The target was the YdaS antitoxin of the YdaST toxin-antitoxin system, from Paracoccaceae: MLKQSILHRMNQKELISIWGSAAALARALNKPEATVNHWFQRGSIPAKHDAAIIEAARRAGHVVTPEDLFKLRQEMARRMERAA

The starting binder was a nanobody, numbered sequentially along its chain: QVQLVESGGGLVQAGGSLRLSCAASGRTFSTYSMGWFRQAQGKEREFVATISSIGGRTYYTNSVKGRFTISRDDATNTVYLQMNSLKPEDTAIYYCAAIRSFGISAALRAEYYQYWGQGTQVTVSS

Computed backbone of the complex, before any changes:
């Protein structure tokens, strides 16, 4: 029997909610909103941004780890494959 | 800006039970995952249990599964640790802690927790 309830499915909406919106995240990263929107439209956040995202989350009072972002990236890729 | 105060520790014989309480300040209690950690003399602080802010999902270190139960009451800003079938190796200072984590990995590790209580001593005699 697969223990589906043990699997944590992190999603991009949960990440964005730390700042309230994609626009707020973009401001926190000092990037154009279009850039951040593209990450989520592509279903891929380039790993080079991980440190900035972790620090922006910390400033907003939330903990994000490199493992969290790796797992999120995996889930985003899975959803894009399913949708295609 | 979150204050945590533990209570309920004490001396108990092996096989006995204790319930620890952790009172939290602030209206944002429901947004925190809450954890219990313990530190035995001469050892590193170790993870015991955590309960998530959403859904109330619980996680336990292996040595306490089936004996300890973490719970939360958001109406009273309180988290509990019910400790049954206590063993001498459960002797430690127990700490309540709070974290806003995106995923579970940080909630299992003491270094990521953002707010800590002062601890309450639990001593289990043989």
């Amino acid at each position: 029997m697969l223990k589906q309830s043990i699997l944590h499915r992190m999603n991009q909406k949960e990440l964005i909610s730390i700042w309230g919106s994609a626009a707020a995240l973009a401001r926190a990263l000092n990037k154009p909103e279009a850039t951040v929107n593209h990450w989520f439209q592509r279903g891929s956040i380039p790993a080079k941004h991980d440190a900035a995202i972790i620090e922006a989350a910390r400033r907003a009072g939330h903990v994000v780890t490199p493992e969290d972002l790796f797992k999120l990236r995996q889930e985003m890729a899975r959803r894009m494959e399913r949708a295609a | 800006q979150v204050q945590l105060v533990e209570s309920g520790g004490g001396l108990v014989q092996a096989g006995g039970s204790l319930r620890l309480s952790c009172a939290a300040s602030g209206r944002t209690f429901s947004t925190y995952s809450m954890g219990w950690f313990r530190q035995a003399q001469g050892k590193e602080r170790e993870f015991v249990a955590t309960i998530s802010s959403i859904g109330g999902r619980t996680y336990y270190t292996n040595s306490v599964k089936g004996r300890f139960t973490i719970s939360r009451d958001d109406a009273t800003n309180t988290v509990y640790l019910q400790m049954n079938s206590l063993k001498p190796e459960d002797t430690a200072i127990y700490y309540c802690a709070a974290i806003r984590s995106f995923g579970i990995s940080a909630a299992l590790r003491a270094e990521y927790y953002q707010y800590w209580g002062q601890g309450t001593q639990v001593t289990v005699s043989s």

The site combined the target's N-terminal loop around Leu7 and His8, a helix bearing Glu14 and Ile18, and the loop from Gly61 to Thr65, which led into a helix carrying Glu67 and Asp68. The nanobody approached mainly through CDR3. Every structure and outcome here came from computational prediction, with nothing measured. Each mutant was compared with the parent, the best design up to that point. Edited positions belong to the binder, and their contact partners to the target.

The first mutant had arginine in place of Tyr112, a CDR3 residue resting on Val63 and Thr65. It underperformed badly in silico. No reliable complex emerged, perhaps because a flexible, charged chain covered that patch less well than a ring.

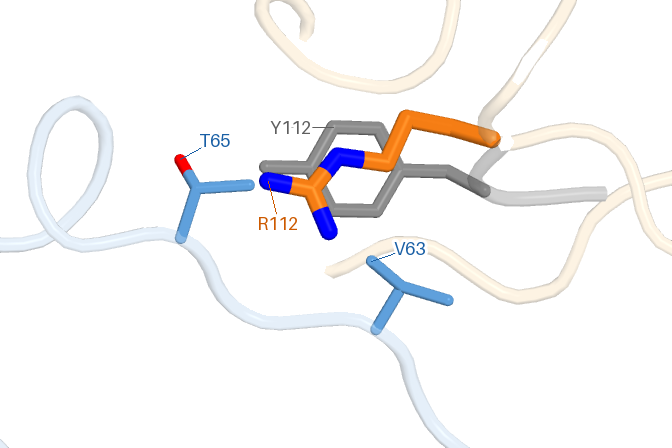
Arginine in place of Tyr112 near target Val63 and Thr65, with the old side chain gray, the new one orange and target residues blue. These views use one predicted model apiece and draw its polar contacts as dashes; the description keeps to bonds found in a majority of the models.

Next came leucine in place of CDR2's Arg57, which lay against His8, and glutamine in place of CDR3's Ala106, which touched Val63. The pair was predicted to be strongly deleterious. The binding mode became uncertain, and neither edit could be singled out.

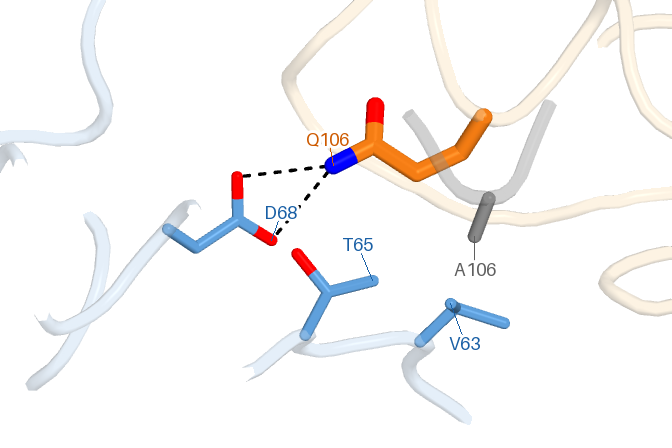
Glutamine in place of Ala106, with target Val63, Thr65 and Asp68.

Tryptophan was then tried in place of Phe102, which nestled among Met10, Glu14, Leu15, Val64, Asp68 and Leu72 and made a backbone hydrogen bond with Val63. This was predicted to impair binding severely. Tryptophan kept those contacts, but the pose shifted and Arg57 left His8, suggesting that the larger ring fitted only by displacing the nanobody.

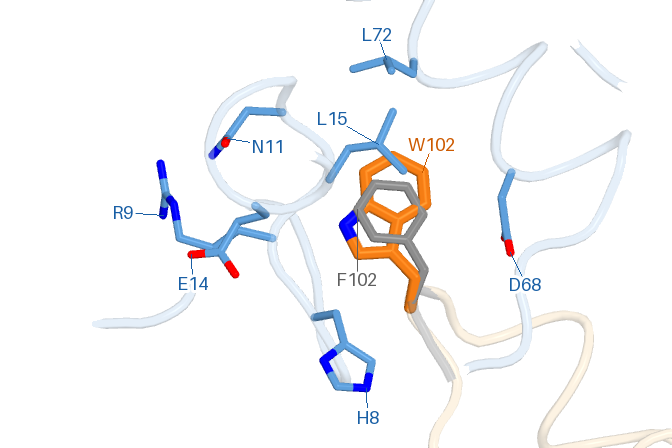
Tryptophan in place of Phe102, with target residues including Glu14, Leu15 and Leu72.

Another mutant put isoleucine in place of Tyr112, over Val63 and Thr65. It fell far below the parent in silico. Its placement was unreliable, so hydrophobicity alone apparently could not replace tyrosine's shape or hydroxyl.

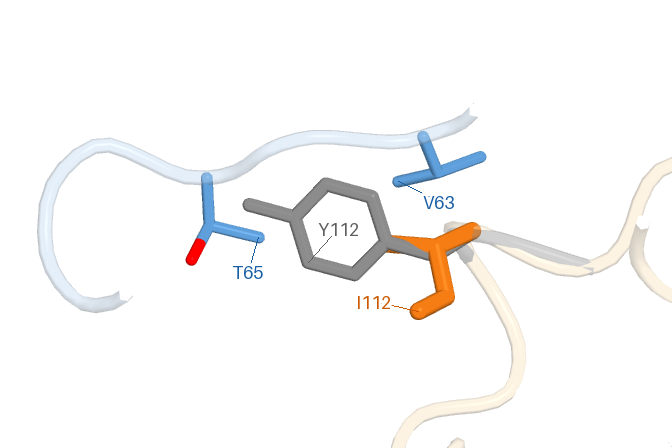
Isoleucine in place of Tyr112, overlaid on the parent's pose, with target Val63 and Thr65.

Asparagine went in place of Ser105, which hydrogen-bonded to Thr65 and Asp68. The edit was predicted to be beneficial, and this mutant became the parent. The longer amide kept those bonds and also reached Glu67, a plausible source of the gain. The pose shifted too: Tyr59 met Leu7, Ser101 bonded to the Val63 backbone, and Phe102 gained Ile18 while giving up Leu15, Val64 and its backbone bond.

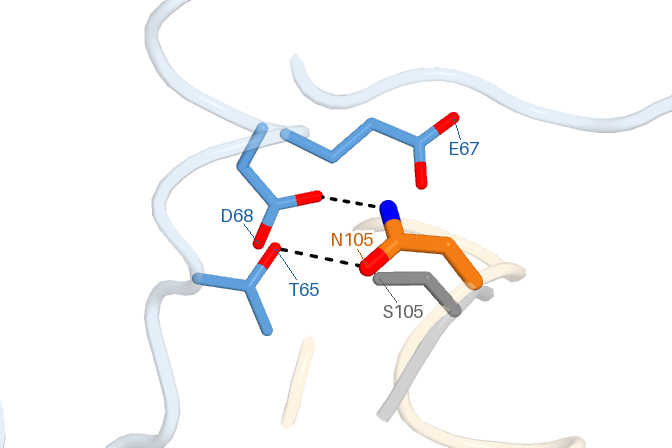
Asparagine in place of Ser105, with target Thr65, Glu67 and Asp68.

Then came glutamine in place of Gly103, which only grazed His8, Arg9, Met10 and Asp68. The prediction was strongly deleterious. No dependable pose was found; the loop may have needed glycine's small size or backbone freedom.

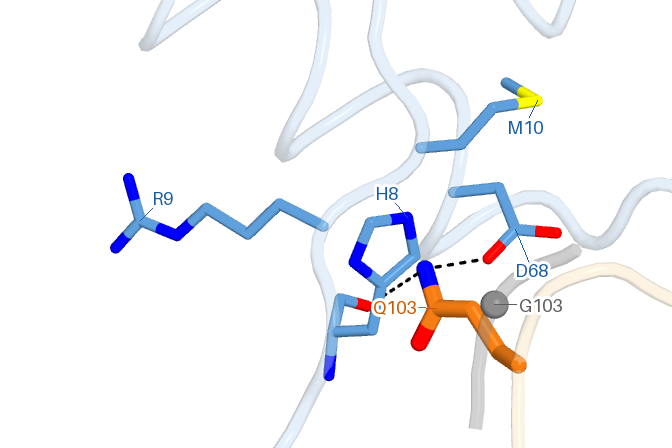
Glutamine in place of Gly103, with target His8, Arg9, Met10 and Asp68.

The following mutant combined leucine in place of Ile99, which leaned on Val63, with tyrosine in place of the lightly contacting Gly103. It underperformed by a wide margin in silico. The complex was again poorly defined, consistent with crowding at 103, although leucine may have contributed.

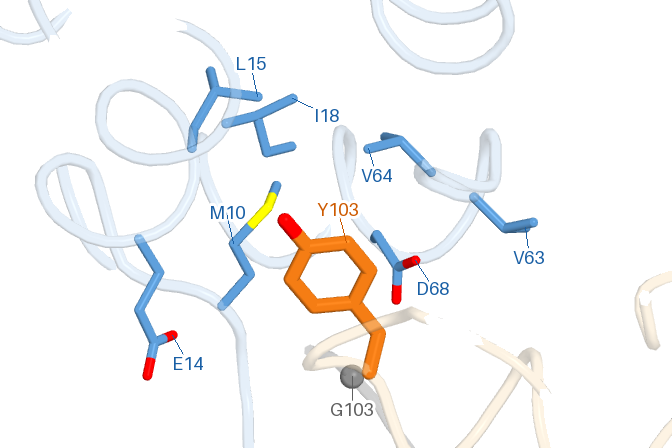
Tyrosine in place of Gly103, with target residues including Met10, Glu14 and Val63.

Alanine in place of Ser101, which bonded to the Val63 backbone, came with phenylalanine in place of Asn105, the partner of Thr65, Glu67 and Asp68. Together they were predicted to improve binding, and both were carried forward. Ala101 sat against Val63, while Phe105 lay along Glu67, Asp68 and Lys71. Added packing may have outweighed the lost hydrogen bonds, though neither edit was tested alone.

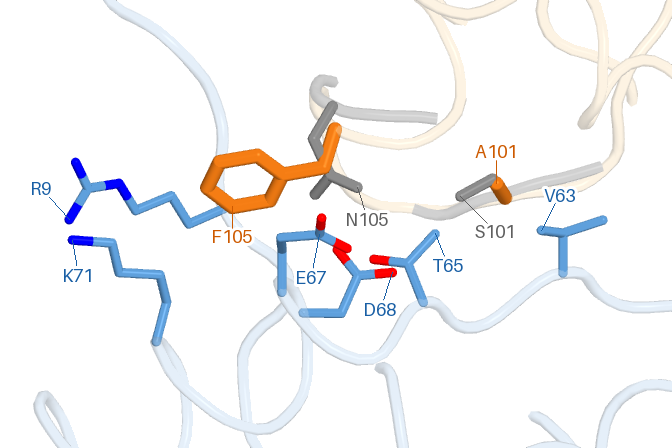
Phenylalanine in place of Asn105 and alanine in place of Ser101, with target residues including Val63, Glu67 and Lys71.

Leucine was put in place of Phe102, by then touching Met10, Glu14, Ile18 and His62. A large impairment of binding was predicted. Leucine reached only Glu14 and Ile18, and Ala101 lost Val63. Where tryptophan had seemed too large, leucine seemed too small.

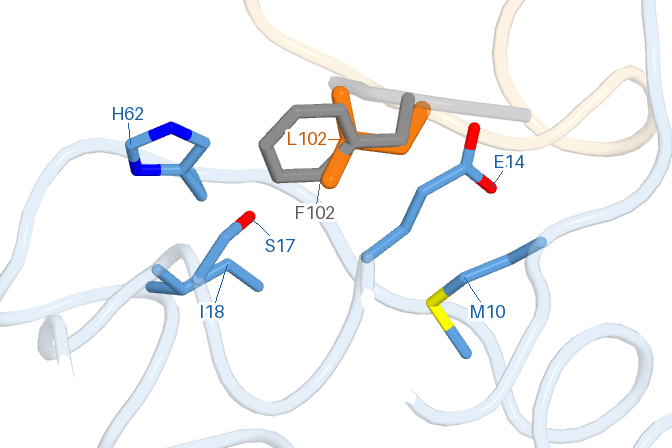
Leucine in place of Phe102, with target Met10, Glu14, Ser17, Ile18 and His62.

Next was serine in place of Ile104, which touched Leu7 and His8 and bonded to the His8 backbone, with asparagine in place of Phe105, which lay along Glu67, Asp68 and Lys71. This mutant outperformed the parent in silico and succeeded it. Ser104 kept Leu7 and the backbone bond, and added a side-chain hydrogen bond to the His8 backbone. Asn105 regained its bonds to Thr65 and Asp68. The polar pairings probably helped, but the credit could not be divided.

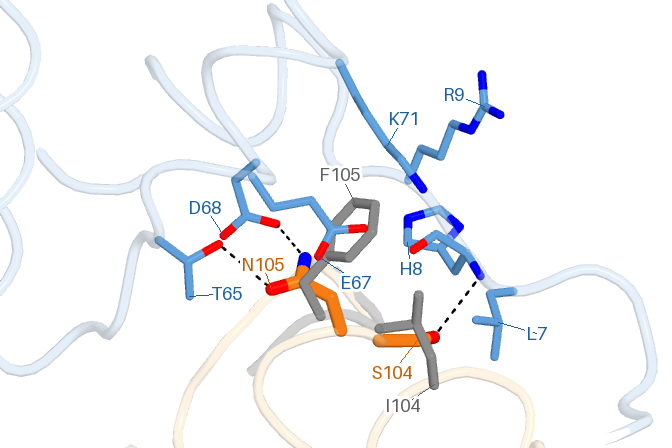
Asparagine in place of Phe105 and serine in place of Ile104, with target residues including His8, Thr65 and Asp68.

Alanine in place of Ser104, the partner of Leu7 and His8, was paired with phenylalanine in place of Tyr112, on Val63 and Thr65. Removing these hydroxyls was predicted to be highly deleterious. Phe112 kept its contacts, but Ala104 lost the His8 bonds and merely brushed Leu7. Amid other rearrangements, Ala101 left Val63 and Asn105 lost its bond to Thr65. Weaker anchoring at 104 was a plausible cause, though Phe112 was not cleared.

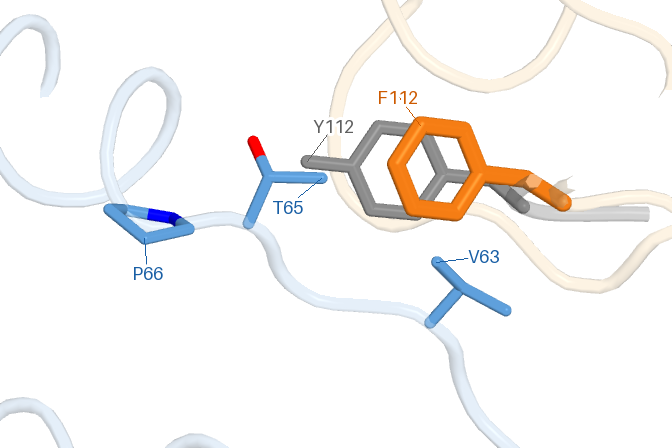
Phenylalanine in place of Tyr112, with target Val63, Thr65 and Pro66.

The same positions then received methionine in place of Ser104, beside His8, and glutamine in place of Tyr112, over Val63. In silico, the mutant underperformed heavily. It had no trustworthy pose, and losing either the hydroxyl at 104 or the ring at 112 could have been responsible.

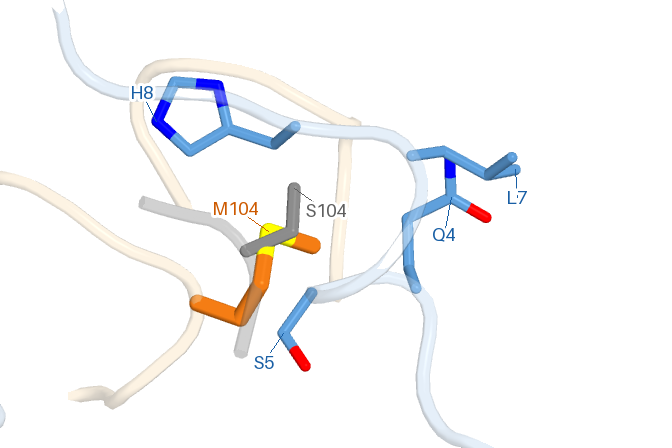
Methionine in place of Ser104, with target Gln4, Ser5, Leu7 and His8.

Phenylalanine in place of Ala101, against Val63, accompanied aspartate in place of Asn105, bonded to Thr65 and Asp68. Binding was predicted to be greatly impaired. The model gave no clear placement. Aspartate may have been repelled by Glu67 and Asp68, or the ring may have crowded position 101.

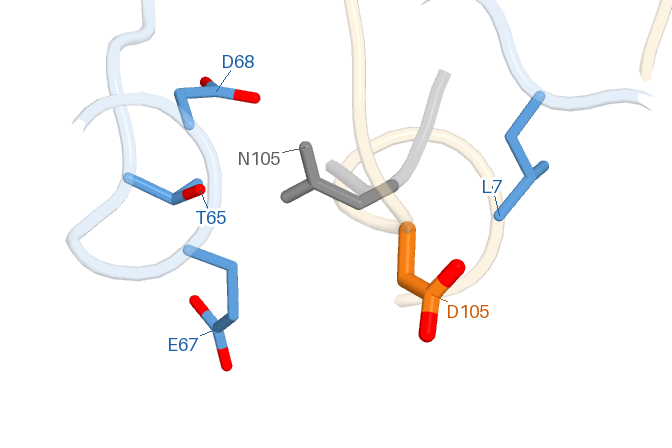
Aspartate in place of Asn105, with target Leu7, Thr65, Glu67 and Asp68.

Another mutant carried asparagine in place of CDR2's Tyr59, which rested on Leu7, and arginine in place of Phe102, among Met10, Glu14, Ile18 and His62. The combination was predicted to be strongly deleterious. Arg102 hydrogen-bonded to Ser17, His62 and the Glu14 backbone, but Asn59 scarcely reached Leu7 and Ala101 lost Val63. The new bonds apparently could not make up for lost aromatic packing.

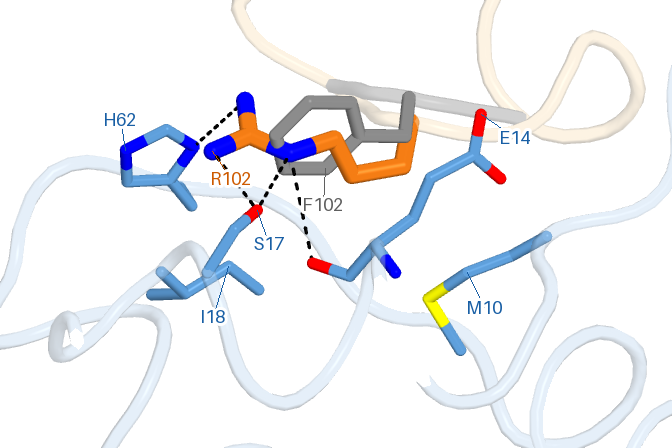
Arginine in place of Phe102, with target Met10, Glu14, Ser17, Ile18 and His62.

Tyrosine in place of Arg100, which touched His62 and bonded to Val63 through its backbone, came with proline in place of Asn105, bonded to Thr65 and Asp68. This mutant greatly underperformed in silico. Tyr100 preserved its contacts, whereas Pro105 met Leu7 and Arg9 instead, and binder Tyr59 and Lys65 gained contacts with the N-terminal loop. Leaving the acidic helix may have been the cost, though proline was not tested alone.

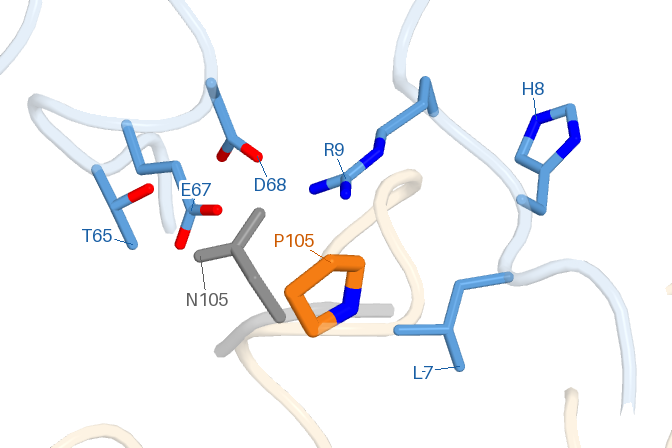
Proline in place of Asn105, with target residues including Leu7, Arg9, Thr65 and Asp68.

Phenylalanine was tried in place of Tyr59, against Leu7. The edit was predicted to be neutral, and the parent stayed. The ring touched Ser5, Ile6 and Leu7, and binder Arg57 and Thr58 reached Ser5. The hydroxyl seemed dispensable, and the extra contacts brought no evident gain.

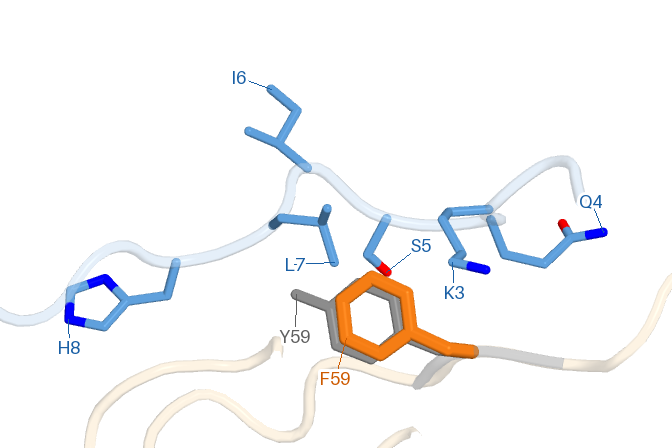
Phenylalanine in place of Tyr59, with target residues Lys3 through His8.

Tyrosine went in place of Arg109, a CDR3 residue without a persistent target contact. Predicted binding was essentially unchanged, and the edit was not kept. Tyrosine found no stable partner either, which probably explained the indifference, although Asn105 lost its bond to Asp68.

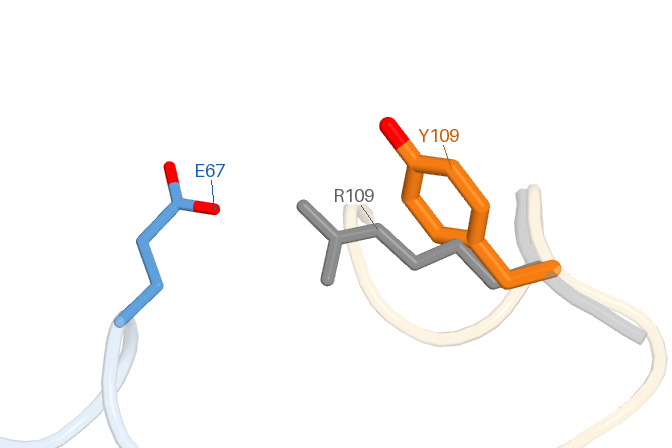
Tyrosine in place of Arg109, with target Glu67.

The best design carried alanine in place of Ser101, serine in place of Ile104 and asparagine in place of Ser105. It far outperformed the start in silico, with a confidently predicted interface: QVQLVESGGGLVQAGGSLRLSCAASGRTFSTYSMGWFRQAQGKEREFVATISSIGGRTYYTNSVKGRFTISRDDATNTVYLQMNSLKPEDTAIYYCAAIRAFGSNAALRAEYYQYWGQGTQVTVSS

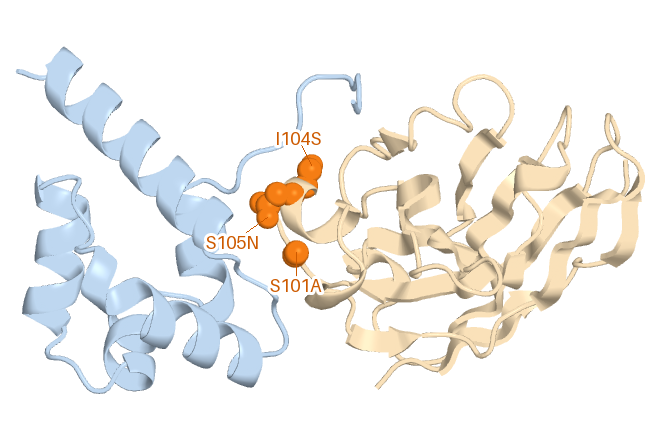
The final complex, with the target pale blue, the binder pale orange and side chains differing from the start as orange spheres.

For this target, the predictions favored a CDR3 that surrounded Val63 with Ile99, Ala101, Tyr112 and Gln114, and paired with its backbone through Arg100. They favored phenylalanine at 102 against Met10, Glu14, Ile18 and His62, glycine at 103, and a small hydrogen-bonding residue at 104 facing the His8 backbone. Position 105 suited an uncharged side chain reaching Glu67 and Asp68: asparagine beat serine, and phenylalanine also appeared in an improved mutant. In CDR2, Arg57 lay on His8, and either tyrosine or phenylalanine at 59 served against Leu7.

The predictions argued against resizing Phe102, enlarging Gly103 or removing the ring at 112. With less certainty, since these edits came in pairs, they also disfavored bulk at 101, loss of the hydroxyl at 104, and aspartate or proline at 105.